# Ranking nanobody variants against a rhodanese-related sulfurtransferase

Target, a rhodanese-related sulfurtransferase: MDGEISPSEVESLLETAEAPRIVDIRSPAAFRRGHIPGSENIPFDELPQRVESLAEADRIVTVCPHGQASVQAARLIGSYEGTDTARVESMHGGLTEWDGEFDTETTDATEGPDAPF

Starting nanobody binder: EVQLVESGGGLVQPGRSLTLSCAASGFTVSDSFMGWYRQAPGKQRELVAAIKKDVTMDADSVKGRFTISRDNAKNSIYLQMNSLRPEDTALYYCAKIEISYDEYGDVDVYIYWGQGTQVTVSS

In silico complex, binder last:
């Protein structure tokens, strides 16, 4: 019912057995440059085709850079009948407020001007 | 100029059917992420159904009763509403969901709304 969850709450849940499935709605390029460890990349415009993959989840958190587009993503996922029993929330403030661990998926990050970040 | 014009709303008895139409102009519906939303008095606007290419999604609240469809030749989408209930009473909006990614892959979502068409289900 709340629809939103703070980055600190997400970080705490990830340290427990109740870790949510984190759905990153950014482009694949943004995801490769850095993302929350264990998160899944489902770009927003691919959600209709891929939401079925979330059907078994108990708890889902959508993320984006600022926590705005991910609200719309959470509403869309929560509307899908296959996820109607899941708790679907948007991470408030987005990835720009994330202080936890952050993974990259490519060494190609060295081509970016600020790749060590 | 994106324009969305809904029609087909009205007063109907419970258990009956109604078809909503949305004529679009200024863009092509076949290439678009489109949806129907509804807003009951005092409630937030909620997604009812969405369509992108050949894939559709339905809200749990309308499970098995409402069907979204598209007619590319008429540049229109439709909502077939069957087995209507009083809780389906709402203002129904056609929507175009526009997603943009910036050069860094950051995502923004903007929704174009129609004016809405009222559906009232009353015994």

All structures and binding changes here are computed rather than measured, with a model scoring each predicted interface.

## 1. A59R+D106N

Binder A59 grazes target S79, and binder D106 rests on target P65. What does A59R+D106N do?

The score is essentially unchanged, so the start remains the incumbent. R59 hydrogen-bonds to the backbone of target S79, and N106 keeps the proline contact. Binder L47 gains a backbone hydrogen bond while G105 loses one, so the changes may offset each other.

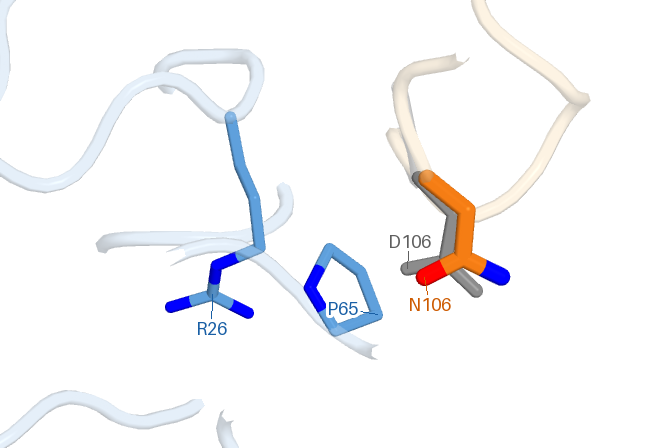
D106N near target R26 and P65, with the old side chain gray, the new one orange and target residues blue. Throughout, dashed lines are the polar contacts of just the one model drawn; some don't hold up in repeat predictions, and the text doesn't count them.

## 2. M57F+E98D+Y101E+Y104D

Binder M57 touches target P48, L76 and Y80, E98 has no steady partner, and Y104 contacts target R33. Binder Y101 lies against target R26 and S27 and hydrogen-bonds to D45 and the F44 backbone. How does M57F+E98D+Y101E+Y104D compare?

It is inferior by the score. No reliable pose emerges, so contacts cannot identify the costly mutation.

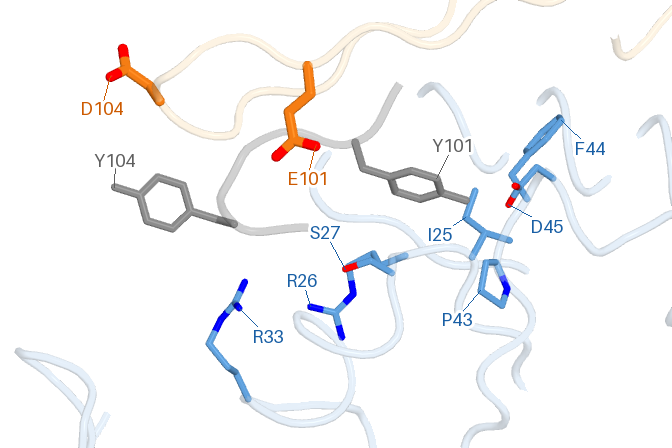
Y101E and Y104D laid onto the incumbent's pose, near target S27, R33, F44 and D45.

## 3. D58R+V109H

Binder D58 only brushes target S79, Y80 and E81, whereas binder V109 nestles against target F44, A69 and Q72. Does D58R+V109H help?

No, the score rates it inferior, and its placement is uncertain. A larger, polar histidine may fit poorly where valine sat, though D58R could also contribute.

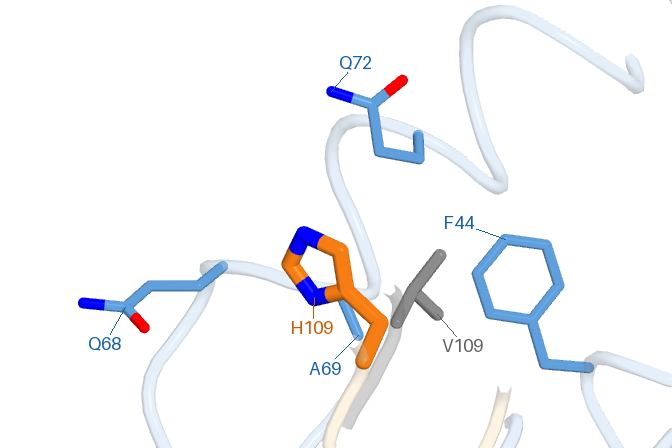
V109H beside target F44, A69 and Q72.

## 4. V55T+Y101H

Binder V55 touches target P48 and Q49, while Y101 bridges the target's S27 loop and F44 helix. What follows from V55T+Y101H?

The result is inferior by the score and has no dependable pose. Histidine may be too short to reproduce tyrosine's bridge, but its effect is not separated from threonine's.

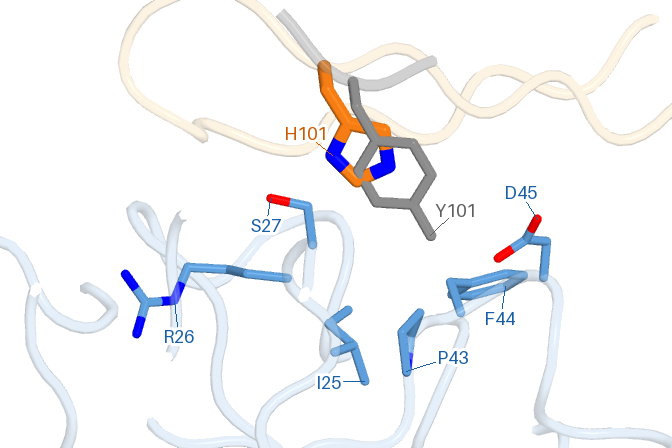
Y101H among target R26, S27, F44 and D45.

## 5. F33H+Y101F+D106T+V107T

Binder F33 covers target F44, P48 and L76, and Y101 hydrogen-bonds to target F44 and D45. Binder D106 meets target P65, and V107 meets target I25 and R26. Where does F33H+Y101F+D106T+V107T rank?

It is far inferior by the score and cannot be placed with confidence. Making two hydrophobic contacts more polar while removing tyrosine's hydroxyl plausibly adds several penalties together.

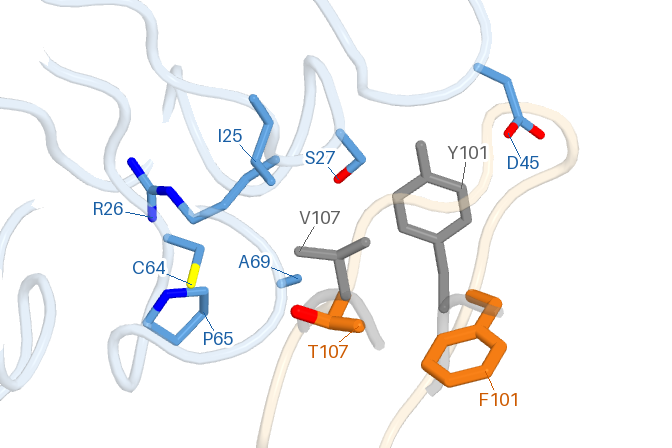
Y101F and V107T near target I25, R26, S27 and D45.

## 6. F33I+Y104S

Binder F33 sits on the target's F44, P48 and L76 patch. Binder Y104 leans on target R33 and bonds to it through its own backbone. What happens with F33I+Y104S?

By the score, this variant is far inferior. Its pose is unresolved, but losing two aromatic rings probably sacrifices contact surface.

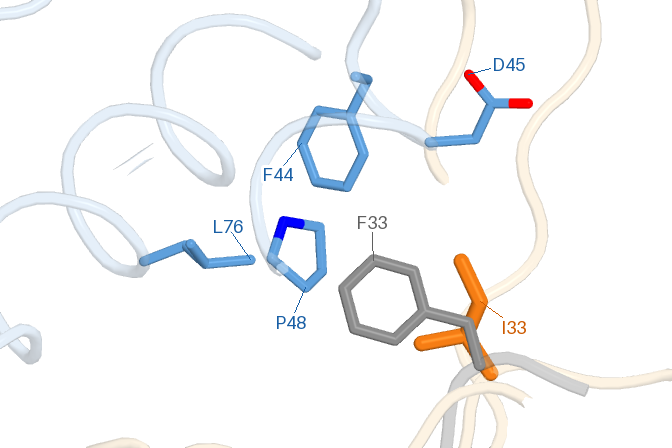
F33I facing target F44, D45, P48 and L76.

## 7. F33L+D58W+I99Y+D106V

Binder F33 and I99 share target F44, and I99 also touches target D45. Binder D58 skims target S79 to E81, and D106 meets target P65. How does F33L+D58W+I99Y+D106V fare?

It comes out inferior by the score, without a trustworthy pose. All three variants replacing F33 lose ground, suggesting that its flat, nonpolar ring suits the patch, although none changes it alone.

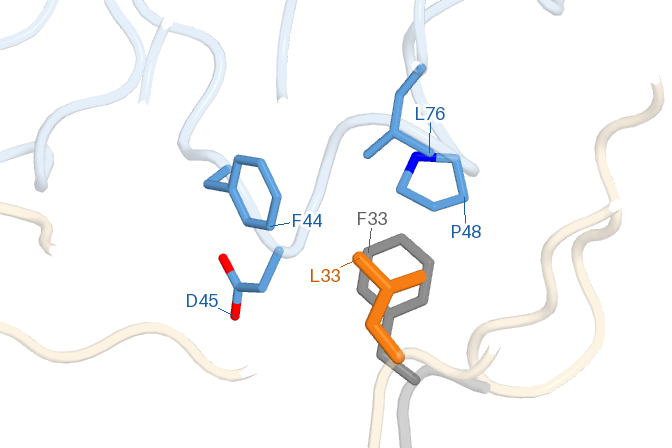
F33L facing target F44, D45, P48 and L76.

## 8. K52N+V55G+I99L+V107I

In the binder's CDR2, K52 touches target D45, and V55 touches target P48 and Q49. In CDR3, I99 meets target F44 and D45, and V107 meets target I25 and R26. What does K52N+V55G+I99L+V107I do?

Far superior by the score, it becomes the incumbent, and all four mutations carry forward. N52 hydrogen-bonds to target Q49 and the D45 backbone, and the G55 backbone also bonds to target Q49. L99 keeps the same partners, while I107 reaches target F44.

Binder Y101 loses its bond to target D45, and G105 its bonds to target S27. The new bonds and hydrophobic contact may outweigh these losses, with asparagine's amide able both to donate and to accept hydrogen bonds. No single mutation can take the credit.

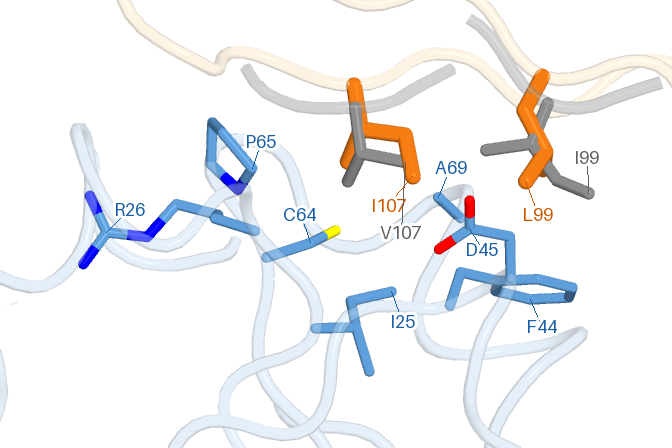
V107I and I99L near target I25, R26, F44 and D45.

## 9. N52K+I107V

Binder N52 now bonds to target D45 and Q49, and I107 contacts target F44. What comes of reverting both with N52K+I107V?

The variant is far inferior by the score, with no convincing pose. Lysine probably cannot reproduce the short amide's bonding geometry, and valine's shorter reach may also matter.

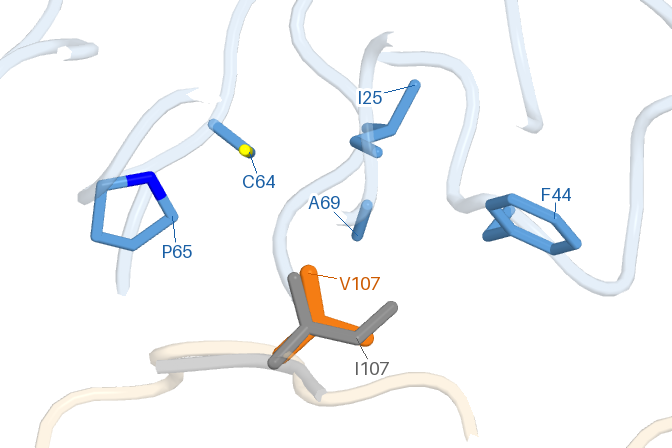
I107V among target I25, F44, C64 and A69.

## 10. D54T+I97T+L99Y+I107V

Binder D54 rests against target Q49. Binder L99 and I107 contact target F44, which I97 only grazes. How does D54T+I97T+L99Y+I107V compare?

It is about level by the score, and the incumbent stays. T54 hydrogen-bonds to target Q49 as G55 loses that bond, T97 and Y99 contact target F44, and V107 meets target I25. Position 99 appears tolerant, and the acceptance of V107 here points toward N52K as the main cost in variant 9.

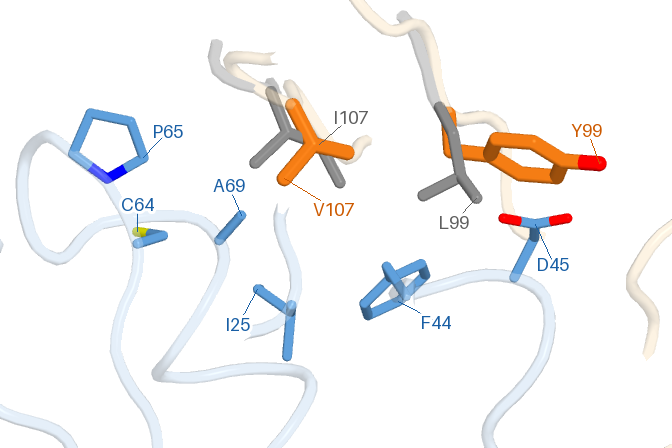
I107V and L99Y near target I25, F44 and D45.

## 11. N52S+D54G

Binder N52 and D54 both engage target Q49, and N52 also bonds to the backbone of target D45. What is the effect of N52S+D54G?

The score marks it far inferior, and the pose is uncertain. Serine may be too short to bridge both partners, while glycine removes a contacting side chain and may loosen the loop.

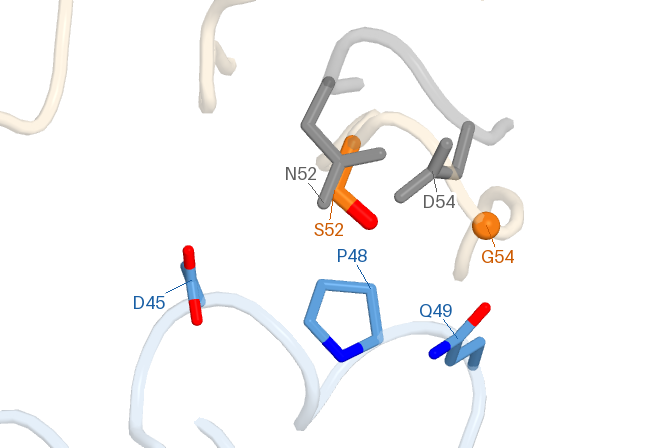
N52S and D54G beside target D45, P48 and Q49.

## 12. N52K+L99I

Binder N52 links target D45 and Q49, while L99 lies against target F44 and D45. Where does N52K+L99I land?

It lands far inferior by the score, with no reliable placement. N52K is shared with variant 9, which strengthens the inference that hydrogen-bond geometry matters more here than a positive charge near target D45.

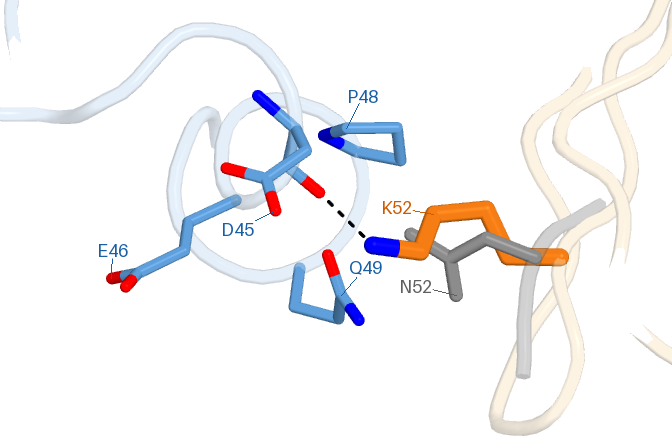
N52K beside target D45, E46, P48 and Q49.

## 13. L99I+Y101E

Binder L99 touches target F44 and D45, and in this incumbent Y101 simply rests on target S27. What does L99I+Y101E bring?

It is superior by the score and becomes the incumbent, carrying both mutations forward. I99 keeps the same partners, while E101 hydrogen-bonds to the side chain and backbone of target S27. Elsewhere, binder N52 gains contact with target P48, D54 replaces G55 in bonding to target Q49, and E103 replaces Y104 in bonding to target R33.

The carboxylate's fit to serine is a plausible source of the gain. Y101E also appears in the inferior variant 2, but there it has different companions and replaces a tyrosine making two hydrogen bonds.

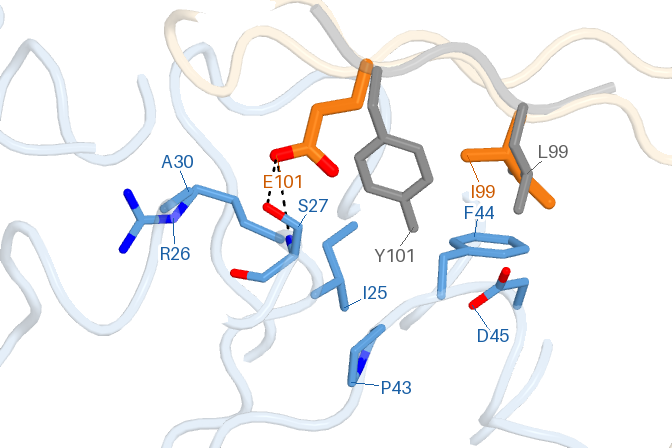
Y101E and L99I near target S27, F44 and D45.

## 14. N52H+A59T

Binder N52 contacts target D45, P48 and Q49, and A59 sits against target S79. Does N52H+A59T help?

It proves inferior by the score, although H52 keeps both hydrogen bonds and T59 keeps its contact. Binder L47 leaves target L76, D54 loses its bond to target Q49, and binder D60 approaches the like-charged target D84. The bulkier residues may shift their neighbors.

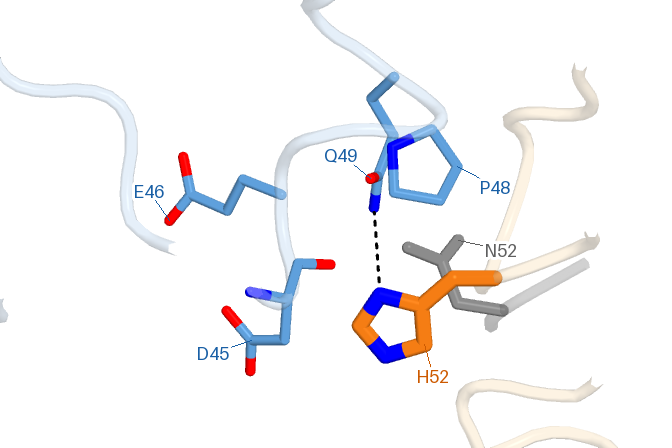
N52H beside target D45, P48 and Q49.

## 15. M57Y+A59Q

Binder M57 lies among target P48, V51, L76 and Y80, with A59 against target S79. How does M57Y+A59Q fare?

By the score it is far inferior. Q59 bonds to the backbone of target S79, but Y57 and binder F33 both lack contact with target L76. Binder N52 also loses target P48, and D54 its bond to target Q49. A rigid ring may fit this hydrophobic patch less well than flexible methionine.

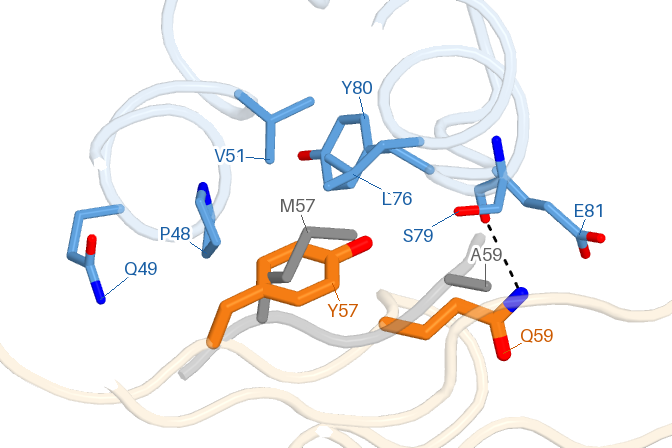
M57Y and A59Q near target P48, V51, L76, S79 and Y80.

## 16. M57L+E103Q

Binder M57 contacts target P48, V51, L76 and Y80, and E103 bonds through its backbone to target R33. What results from M57L+E103Q?

This variant is inferior by the score. Both new residues keep their partners, yet binder L47 loses target L76, N52 loses target P48, and D54 loses its bond to target Q49. Leucine's branching may disturb the fit, or losing a negative charge near target R33 may be costly.

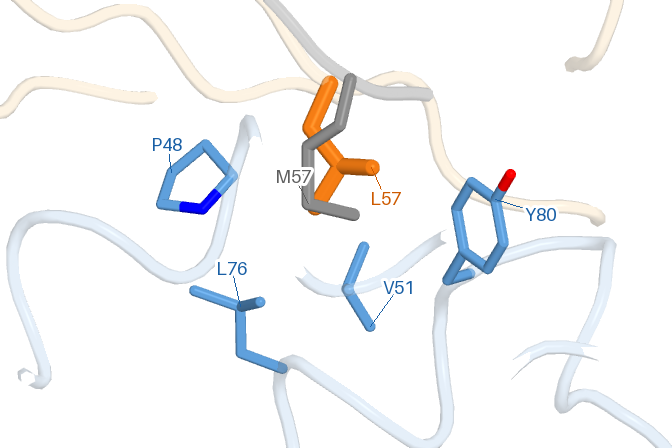
M57L among target P48, V51, L76 and Y80.

## What the target wants from a binder

The best design is variant 13, far superior to the start by the score and with a confidently predicted interface. Its net mutations are K52N+V55G+Y101E+V107I, since position 99 returns to isoleucine.

Final nanobody: EVQLVESGGGLVQPGRSLTLSCAASGFTVSDSFMGWYRQAPGKQRELVAAINKDGTMDADSVKGRFTISRDNAKNSIYLQMNSLRPEDTALYYCAKIEISEDEYGDIDVYIYWGQGTQVTVSS

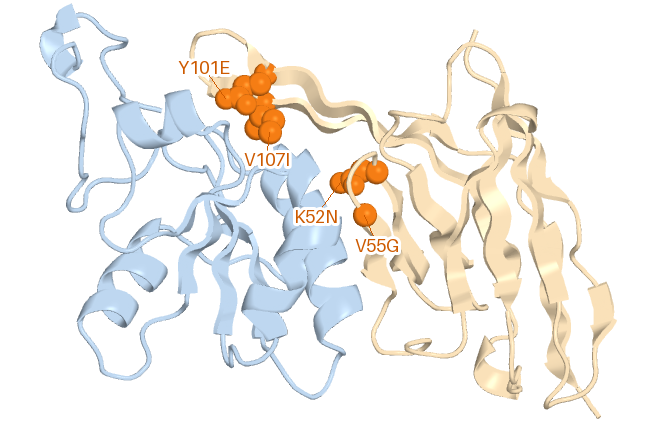
The final complex, with the target pale blue, the binder pale orange and side chains that differ from the start as orange spheres.

The predictions favor hydrophobic cover over target F44, P48 and L76, supplied by the binder's aromatic F33, flexible M57 and aliphatic L47, I97, I99 and V109. Binder I107 extends that cover to target I25, C64 and A69. Positions 99 and 107 appear to allow some variation in size.

Around this core, they favor well-placed polar groups: a short amide at binder 52 for target Q49 and the D45 backbone, a hydrogen-bonding side chain at 54 for target Q49 and, in this background, glutamate at 101 for target S27.

They disfavor variants that replace binder F33, N52 or M57, or put histidine at 109. Every variant combines mutations, so these preferences for individual positions remain inferences.